Fitting a nanobody to a Burkholderiales DNA-binding protein

The site on this DNA-binding protein from Burkholderiales is chemically mixed. Its helices carry leucines and aromatic rings among charged and polar side chains, while its loops offer backbone for hydrogen bonding. How can one nanobody cover the oily patches without stranding the polar groups?

The target: MTDDLARELNEQFVQQFGPILSSAELVKALGYSSMAAYRQAITRDTVPVPLFQIRNRRGRFALARDVAIWLSEQRRSATMGGSARSTNDAK

The starting nanobody: EVQLVESGGGQVETGGSLRLSCQASGSVLDSGEMAWFRQRPGKEREFVATILTGFGITTYGSSVKGRFTISRDNAKSTVYLQMNSLKPEDTAVYYCYAFHDGKKSWGQGTQVTVSS

Predicted complex (target, then binder):
């Protein structure tokens, strides 16, 4: 069942953007407030999906499938009572 | 930190409709995810619907697909959950959720009660 959610998301990403997401799409999909915040996450190695470079193209890219899988896991984590939640969970 | 304020809960008869609203602070409607979860009496919190706010991509939990619709109004910084064909088993506290800038935020919840 969890694979179905990731597959559904991946199909929607591929339909709209293709199988590879650019930095602009990654900023939005992964929820960064800005390109600068995303670049800082790259420097800190905290981007939650594998990134790669493409010859003769600027920036970092990720597979739509990997982003879809990660988003799917975030939903499952949120339903499990938040053992990984911050101290602000009571809010 | 994103602050989330839910509204629109209440009591409704089986087969009826309600529209929940979640007003968000900041720029969360530009990137990331907003969602609705619910907690039914005696049950764990469960996923209801999500929208990837930068793209408008939506997905739904199987028990609500076809009956509930998540949408957004960026000008009002608001995400909606239109709930149609309500059933007693939809009775729950509904929570707004946001993931933005690496942080998870939850609203306080709004009660929905569906009577027989």
């Amino acid at each position: 069942m969890t694979d179905d959610l990731a597959r559904e998301l991946n199909e929607q990403f591929v339909q709209q953007f293709g199988p590879i997401l650019s930095s602009a799409e990654l900023v939005k999909a992964l929820g960064y407030s800005s390109m600068a915040a995303y670049r800082q996450a790259i420097t800190r190695d905290t981007v939650p999906v594998p990134l790669f470079q493409i010859r003769n193209r600027r920036g970092r890219f990720a597979l739509a499938r990997d982003v879809a899988i990660w988003l799917s896991e975030q939903r499952r984590s949120a339903t499990m009572g938040g053992s990984a939640r911050s101290t602000n969970d009571a809010k | 930190e994103v602050q989330l304020v839910e509204s629109g809960g209440g009591q409704v008869e089986t087969g009826g409709s309600l529209r929940l609203s979640c007003q968000a602070s900041g720029s969360v409607l530009d990137s990331g995810e907003m969602a609705w979860f619910r907690q039914r009496p005696g049950k764990e919190r469960e996923f209801v619907a999500t929208i990837l706010t930068g793209f408008g991509i939506t997905t739904y939990g199987s028990s609500v697909k076809g009956r509930f619709t998540i949408s957004r109004d960026n000008a009002k910084s608001t995400v909606y959950l239109q709930m149609n064909s309500l059933k007693p088993e939809d009775t729950a506290v509904y929570y707004c959720y946001a993931f933005h800038d690496g942080k998870k935020s939850w609203g306080q919840g709004t009660q929905v009660t569906v009577s027989s």

Residues are numbered sequentially along each chain, not by an antibody scheme. Every structure and outcome here is a computational prediction, and nothing is measured. Each design makes one change to the parent, the best nanobody so far.

Problem. In the nanobody's CDR1, E33 forms a salt bridge with target R75. How does E33→I bind compared with the parent?

Solution. It is predicted to bind more weakly, and we keep the parent. No reliable pose emerges, but isoleucine cannot pair with a charge, so the arginine probably loses a useful partner.

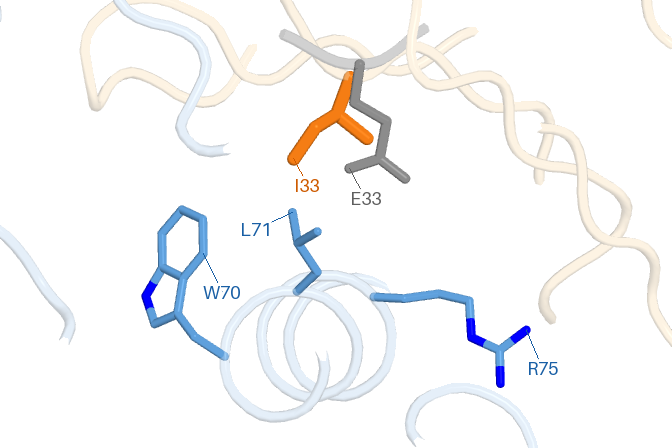
E33→I near target W70, L71 and R75, with the old side chain gray, the new one orange and target residues blue. Here and below, any dashes link polar atoms that lie close in one sampled model; the description keeps to bonds found in a majority of the models.

Problem. F99 in CDR3 rests against target W70. Is F99→Q harmful or helpful to the complex?

Solution. Helpful, by prediction, and it becomes the parent. Glutamine hydrogen bonds to the backbone of target L30, apparently satisfying a polar group that a phenyl ring cannot.

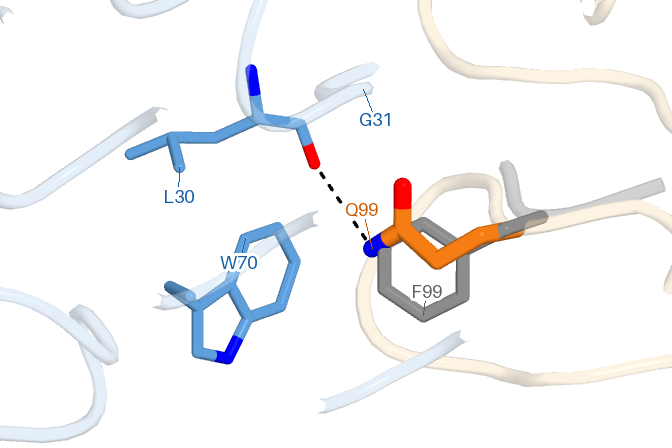
F99→Q with target L30, G31 and W70.

Problem. K104 in CDR3 hydrogen bonds to target Q74. Does K104→R reduce binding?

Solution. No, predicted binding holds, and the parent stays. Arginine bonds to both Q74 and S77 of the target, but may gain little because water competes for the same groups.

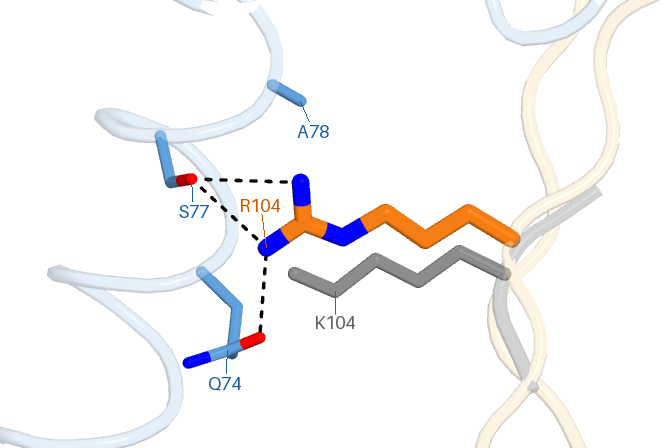
K104→R with target Q74, S77 and A78.

Problem. G32 in CDR1 makes a backbone-to-backbone hydrogen bond with target K28. How does G32→A compare with the parent?

Solution. Its computed binding is far weaker, with no dependable pose, so we discard it. Perhaps even a methyl group crowds this close approach, or the loop needs backbone angles that favor glycine.

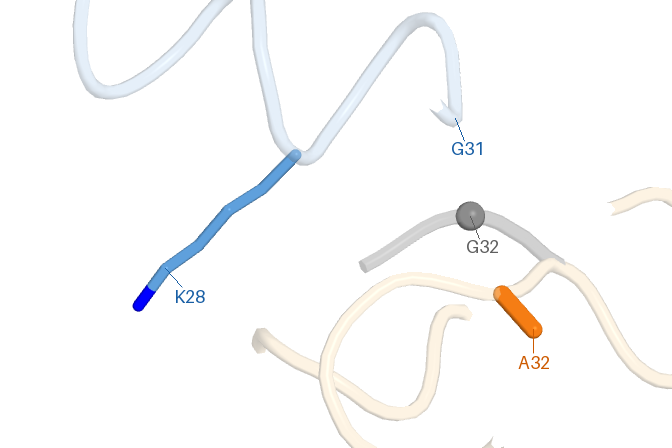
G32→A with target K28 and G31.

Problem. F55 in CDR2 lies against target F13, F17, E25, K28 and A29. Does F55→L harm or help?

Solution. It is predicted to help, and we carry it forward. Leucine keeps F17, K28 and A29 while giving up F13 and E25. A smaller hydrophobic group evidently suffices, though the contacts do not explain the gain.

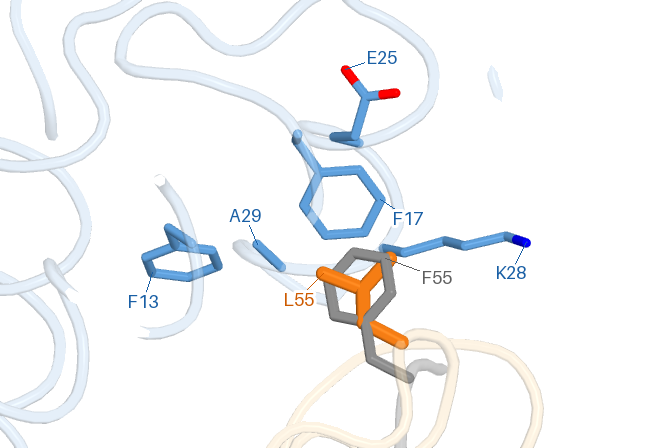
F55→L with target F13, F17, E25, K28 and A29.

Problem. Nearby in CDR2, L52 nestles against target F13 and L71. Does L52→F reduce binding?

Solution. Yes, sharply in the prediction, and leucine stays. The model finds no convincing pose. The ring is hydrophobic enough, but probably too bulky for the space.

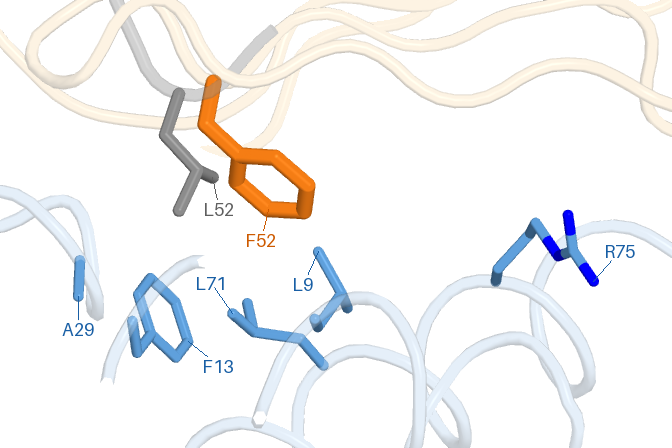
L52→F with target L9, F13, A29, L71 and R75.

Problem. D30 in CDR1 only grazes target K28. How does D30→S bind relative to the parent?

Solution. It is expected to bind about as the parent does, and is not adopted. Serine grazes the lysine too, suggesting that the aspartate's charge contributes little from there.

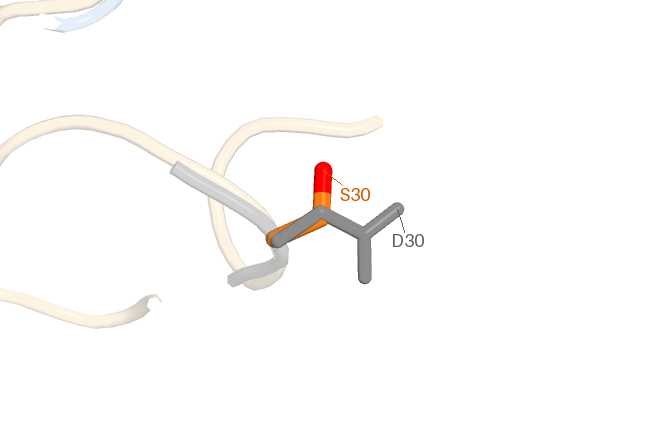
D30→S, with no target residue near enough to be drawn.

Problem. Return to the nanobody's G32 and its backbone bond with target K28. Is G32→F harmful or helpful?

Solution. Very harmful, by prediction, so glycine remains. Again no pose can be trusted. Whatever excludes alanine, whether crowding or backbone geometry, plausibly excludes a large ring too.

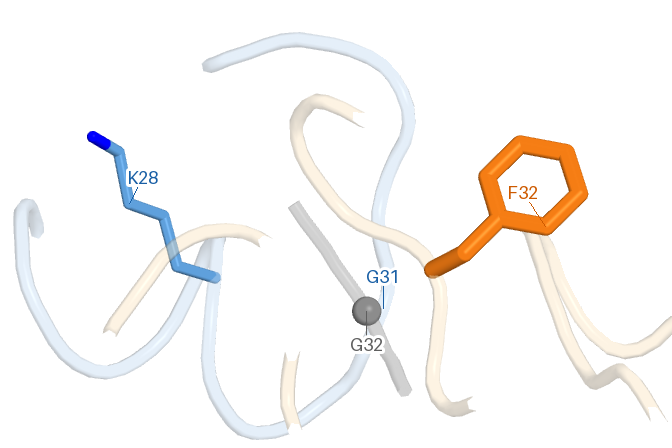
G32→F with target K28 and G31.

Problem. G54 in CDR2 just brushes target K28. Does G54→E reduce binding?

Solution. Yes, predicted binding falls steeply, and we drop the change. With no reliable pose, there is no evidence of a salt bridge to the lysine. The glycine may matter for the loop's turn more than for any contact.

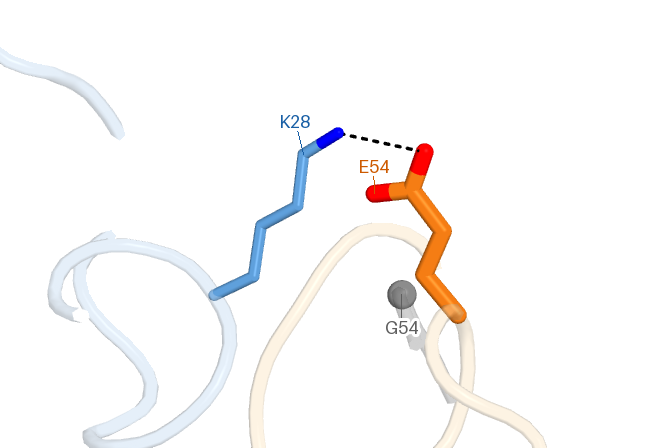
G54→E with target K28.

Problem. K104→E reverses the charge of the CDR3 lysine that hydrogen bonds to target Q74. How does this design compare with the parent?

Solution. Its modelled binding is about the same, and lysine stays. Glutamate finds a salt bridge with target R85 instead. This position seems to have polar partners available for either charge.

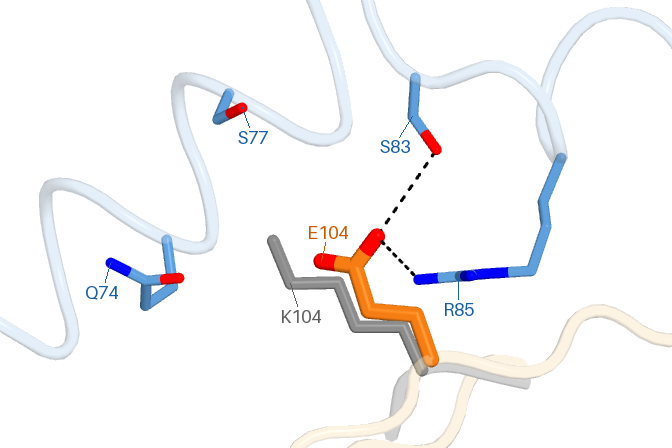
K104→E with target Q74, S77, S83 and R85.

Problem. The nanobody's E33 both leans on target R75 and forms a salt bridge with it. Is E33→G harmful or helpful?

Solution. It is predicted to be very harmful, gives no credible pose, and is set aside. Like isoleucine, glycine removes the charge. It also leaves a gap and may loosen the loop, which could explain the larger loss.

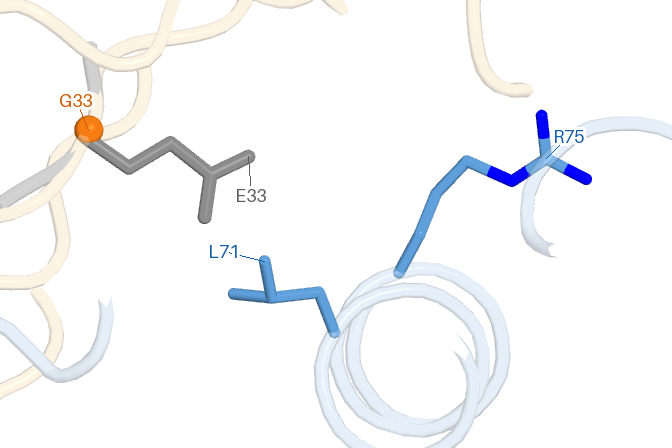
E33→G with target L71 and R75.

Problem. T50 in CDR2 hydrogen bonds to target R75 and presses against it. Does T50→S reduce binding?

Solution. No, it increases predicted binding and gives us a new parent. Serine keeps the hydrogen bond without the close packing, while nanobody I57 loses touch with target Q16. Removing the methyl group may give the arginine more room.

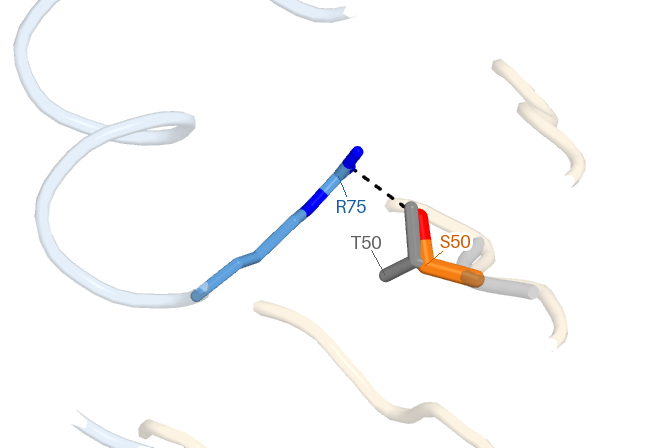
T50→S with target R75.

Problem. The nanobody's S50 now offers target R75 just that hydrogen bond. How does S50→Q bind compared with the parent?

Solution. More weakly, in the prediction, so serine stays. Glutamine bonds to R75 and lies against it, while nanobody E33 loses its packing there. Taken with threonine, this suggests that bulk at this position disturbs the arginine's fit.

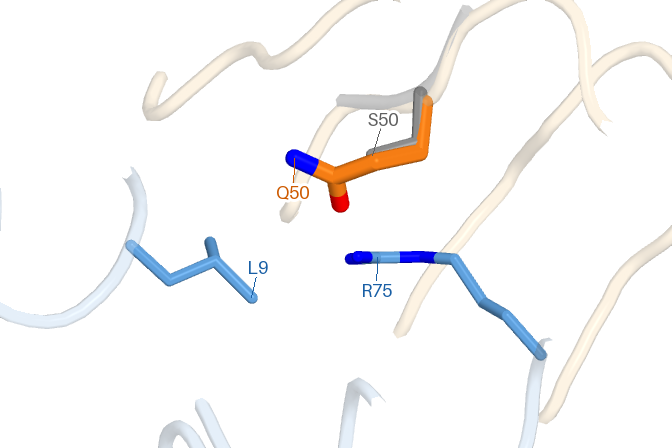
S50→Q with target L9 and R75.

Problem. D101 in CDR3 bonds backbone to backbone with target G31. It also sits against target S33, hydrogen bonding to its side chain and backbone. Does D101→R harm or help?

Solution. It does great harm to computed binding and is rejected. Only the G31 bond survives, and nanobody H100 also loses contact with target S33. A short carboxylate probably accepts hydrogen bonds from this loop in a way that a long, positive donor cannot.

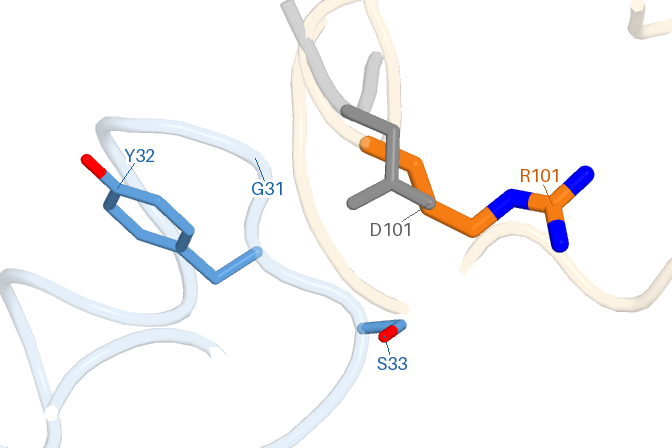
D101→R with target G31, Y32 and S33.

Problem. Y97 in CDR3 lies against target A78. Does Y97→V reduce binding?

Solution. Yes, it is predicted to, and we keep tyrosine. Valine makes no lasting contact with the target, presumably because it is too short. Nanobody E33 also loses its packing against target R75, and K104 shifts its bond to the backbone of target Q74.

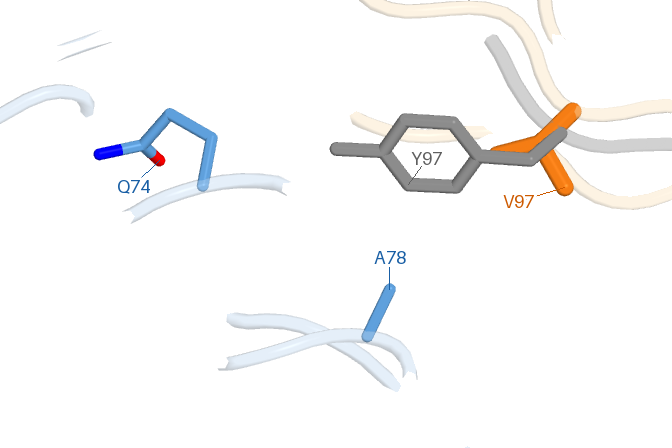
Y97→V with target Q74 and A78.

Problem. T59 in CDR2 touches target E8 and L9 and hydrogen bonds to target R75. How does T59→L compare with the parent?

Solution. It is predicted to bind more tightly, and becomes the parent. Leucine keeps E8 and L9 but cannot make the hydrogen bond. Nanobody I57, Y97 and W106 gain contact with target Q16, R75 and T79, respectively. Nanobody F37 leaves target A78, H100 leaves target S33, and S50 loses its bond to R75. Better hydrophobic burial, along with this resettling, may outweigh the lost bonds.

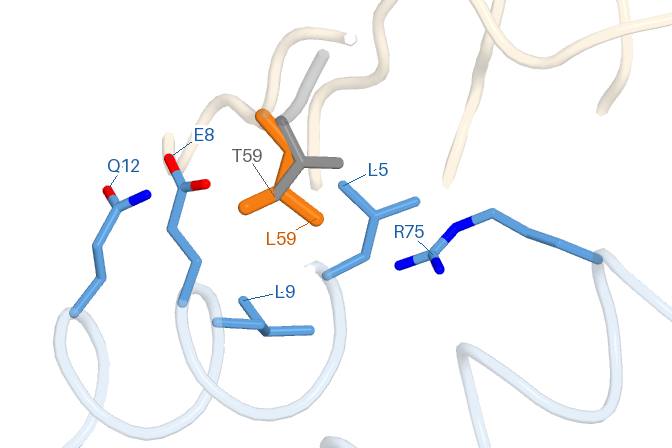
T59→L with target L5, E8, L9, Q12 and R75.

Problem. The nanobody's G32 still shares its backbone bond with target K28. Is the small, polar change G32→S harmful or helpful?

Solution. Very harmful in the model, and glycine stays. Serine loses that bond and only skims target G31. Nanobody S31 stops packing against target K28 and G31, and E33 against target R75. New bonds from S31 to the backbone of target V27 and from S50 to R75, with F37 back against target A78, do not compensate. As with alanine and phenylalanine, adding a side chain seems to displace the loop.

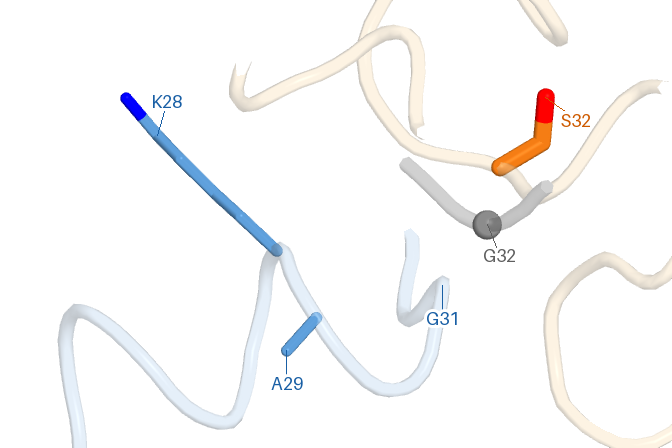
G32→S with target K28, A29 and G31.

Problem. The nanobody's L52 sits against target F13 and L71. Does L52→I reduce binding?

Solution. No, predicted binding holds, and the parent is unchanged. Isoleucine keeps both contacts. Nanobody L55, I57 and L59 gain target E25, F17 and L5, respectively, while I57 loses target Q16 and T58 loses its backbone bond to target Q12. Given the phenylalanine result, size seems to matter more here than branching.

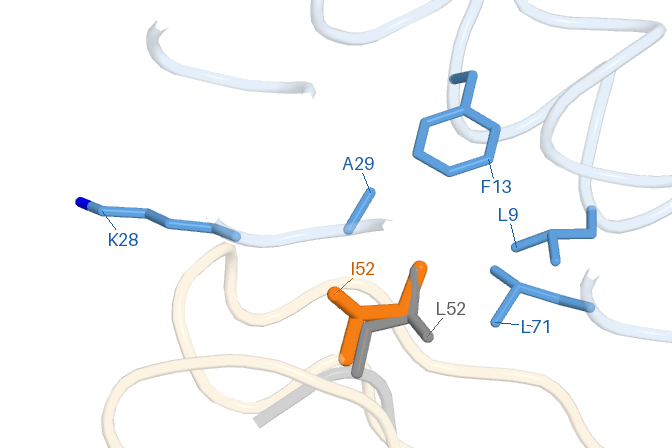
L52→I with target L9, F13, K28, A29 and L71.

Problem. The nanobody's L55 touches target F17, K28 and A29. How does L55→F, which restores the original ring, compare with the present parent?

Solution. It is expected to bind about equally, so leucine stays. The ring regains target F13 and E25, and nanobody L52 picks up target L9. Leucine's earlier advantage does not reappear, perhaps because positions 50 and 59 have since changed.

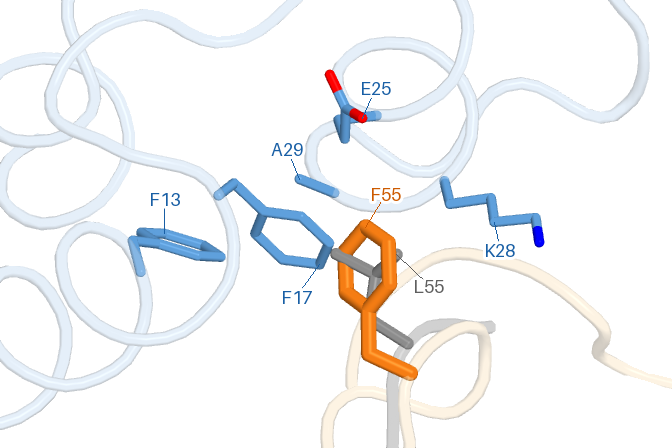
L55→F with target F13, F17, E25, K28 and A29.

The best design overall carries T50→S/F55→L/T59→L/F99→Q. It is predicted to bind far better than the starting nanobody, with a confidently modelled interface.

The final nanobody: EVQLVESGGGQVETGGSLRLSCQASGSVLDSGEMAWFRQRPGKEREFVASILTGLGITLYGSSVKGRFTISRDNAKSTVYLQMNSLKPEDTAVYYCYAQHDGKKSWGQGTQVTVSS

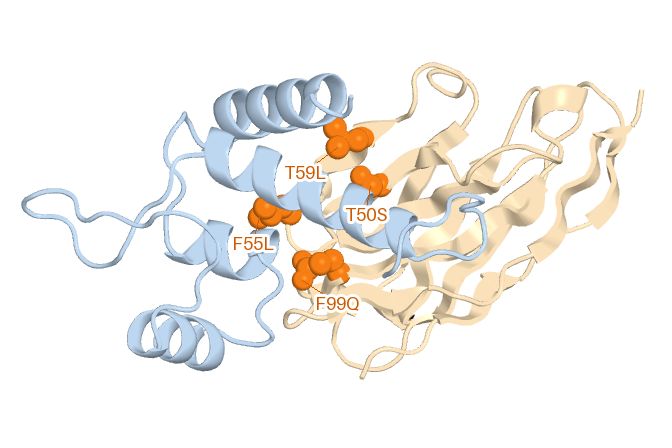
The whole final complex, with the target pale blue, the nanobody pale orange and side chains that differ from the start as orange spheres.

What, then, does this target want? Along its hydrophobic patch of L9, F13, F17 and L71, the predictions favor moderately sized nonpolar side chains from CDR2: leucine or isoleucine at 52, leucine at 59, and leucine or, in the final setting, phenylalanine at 55. Around target R75 they favor the nanobody's E33 for charge pairing and a small serine at 50. Nanobody Y97 reaches target R75 and A78, and the untested framework residues F37, F47 and W106 add packing nearby.

Along the target's stretch from K28 to S33, the predictions favor backbone hydrogen bonds, supplied by the nanobody's G32, Q99 and D101. Nanobody positions 30 and 104 tolerate the polar alternatives tried.

The predictions argue against side chains in place of the nanobody's G32, glutamate at 54, a ring at 52, glutamine at 50, a short side chain at 97, and giving up the acid at 33 or 101. They favor a side chain that fits its space and matches its partner's chemistry over one that merely touches more of the target.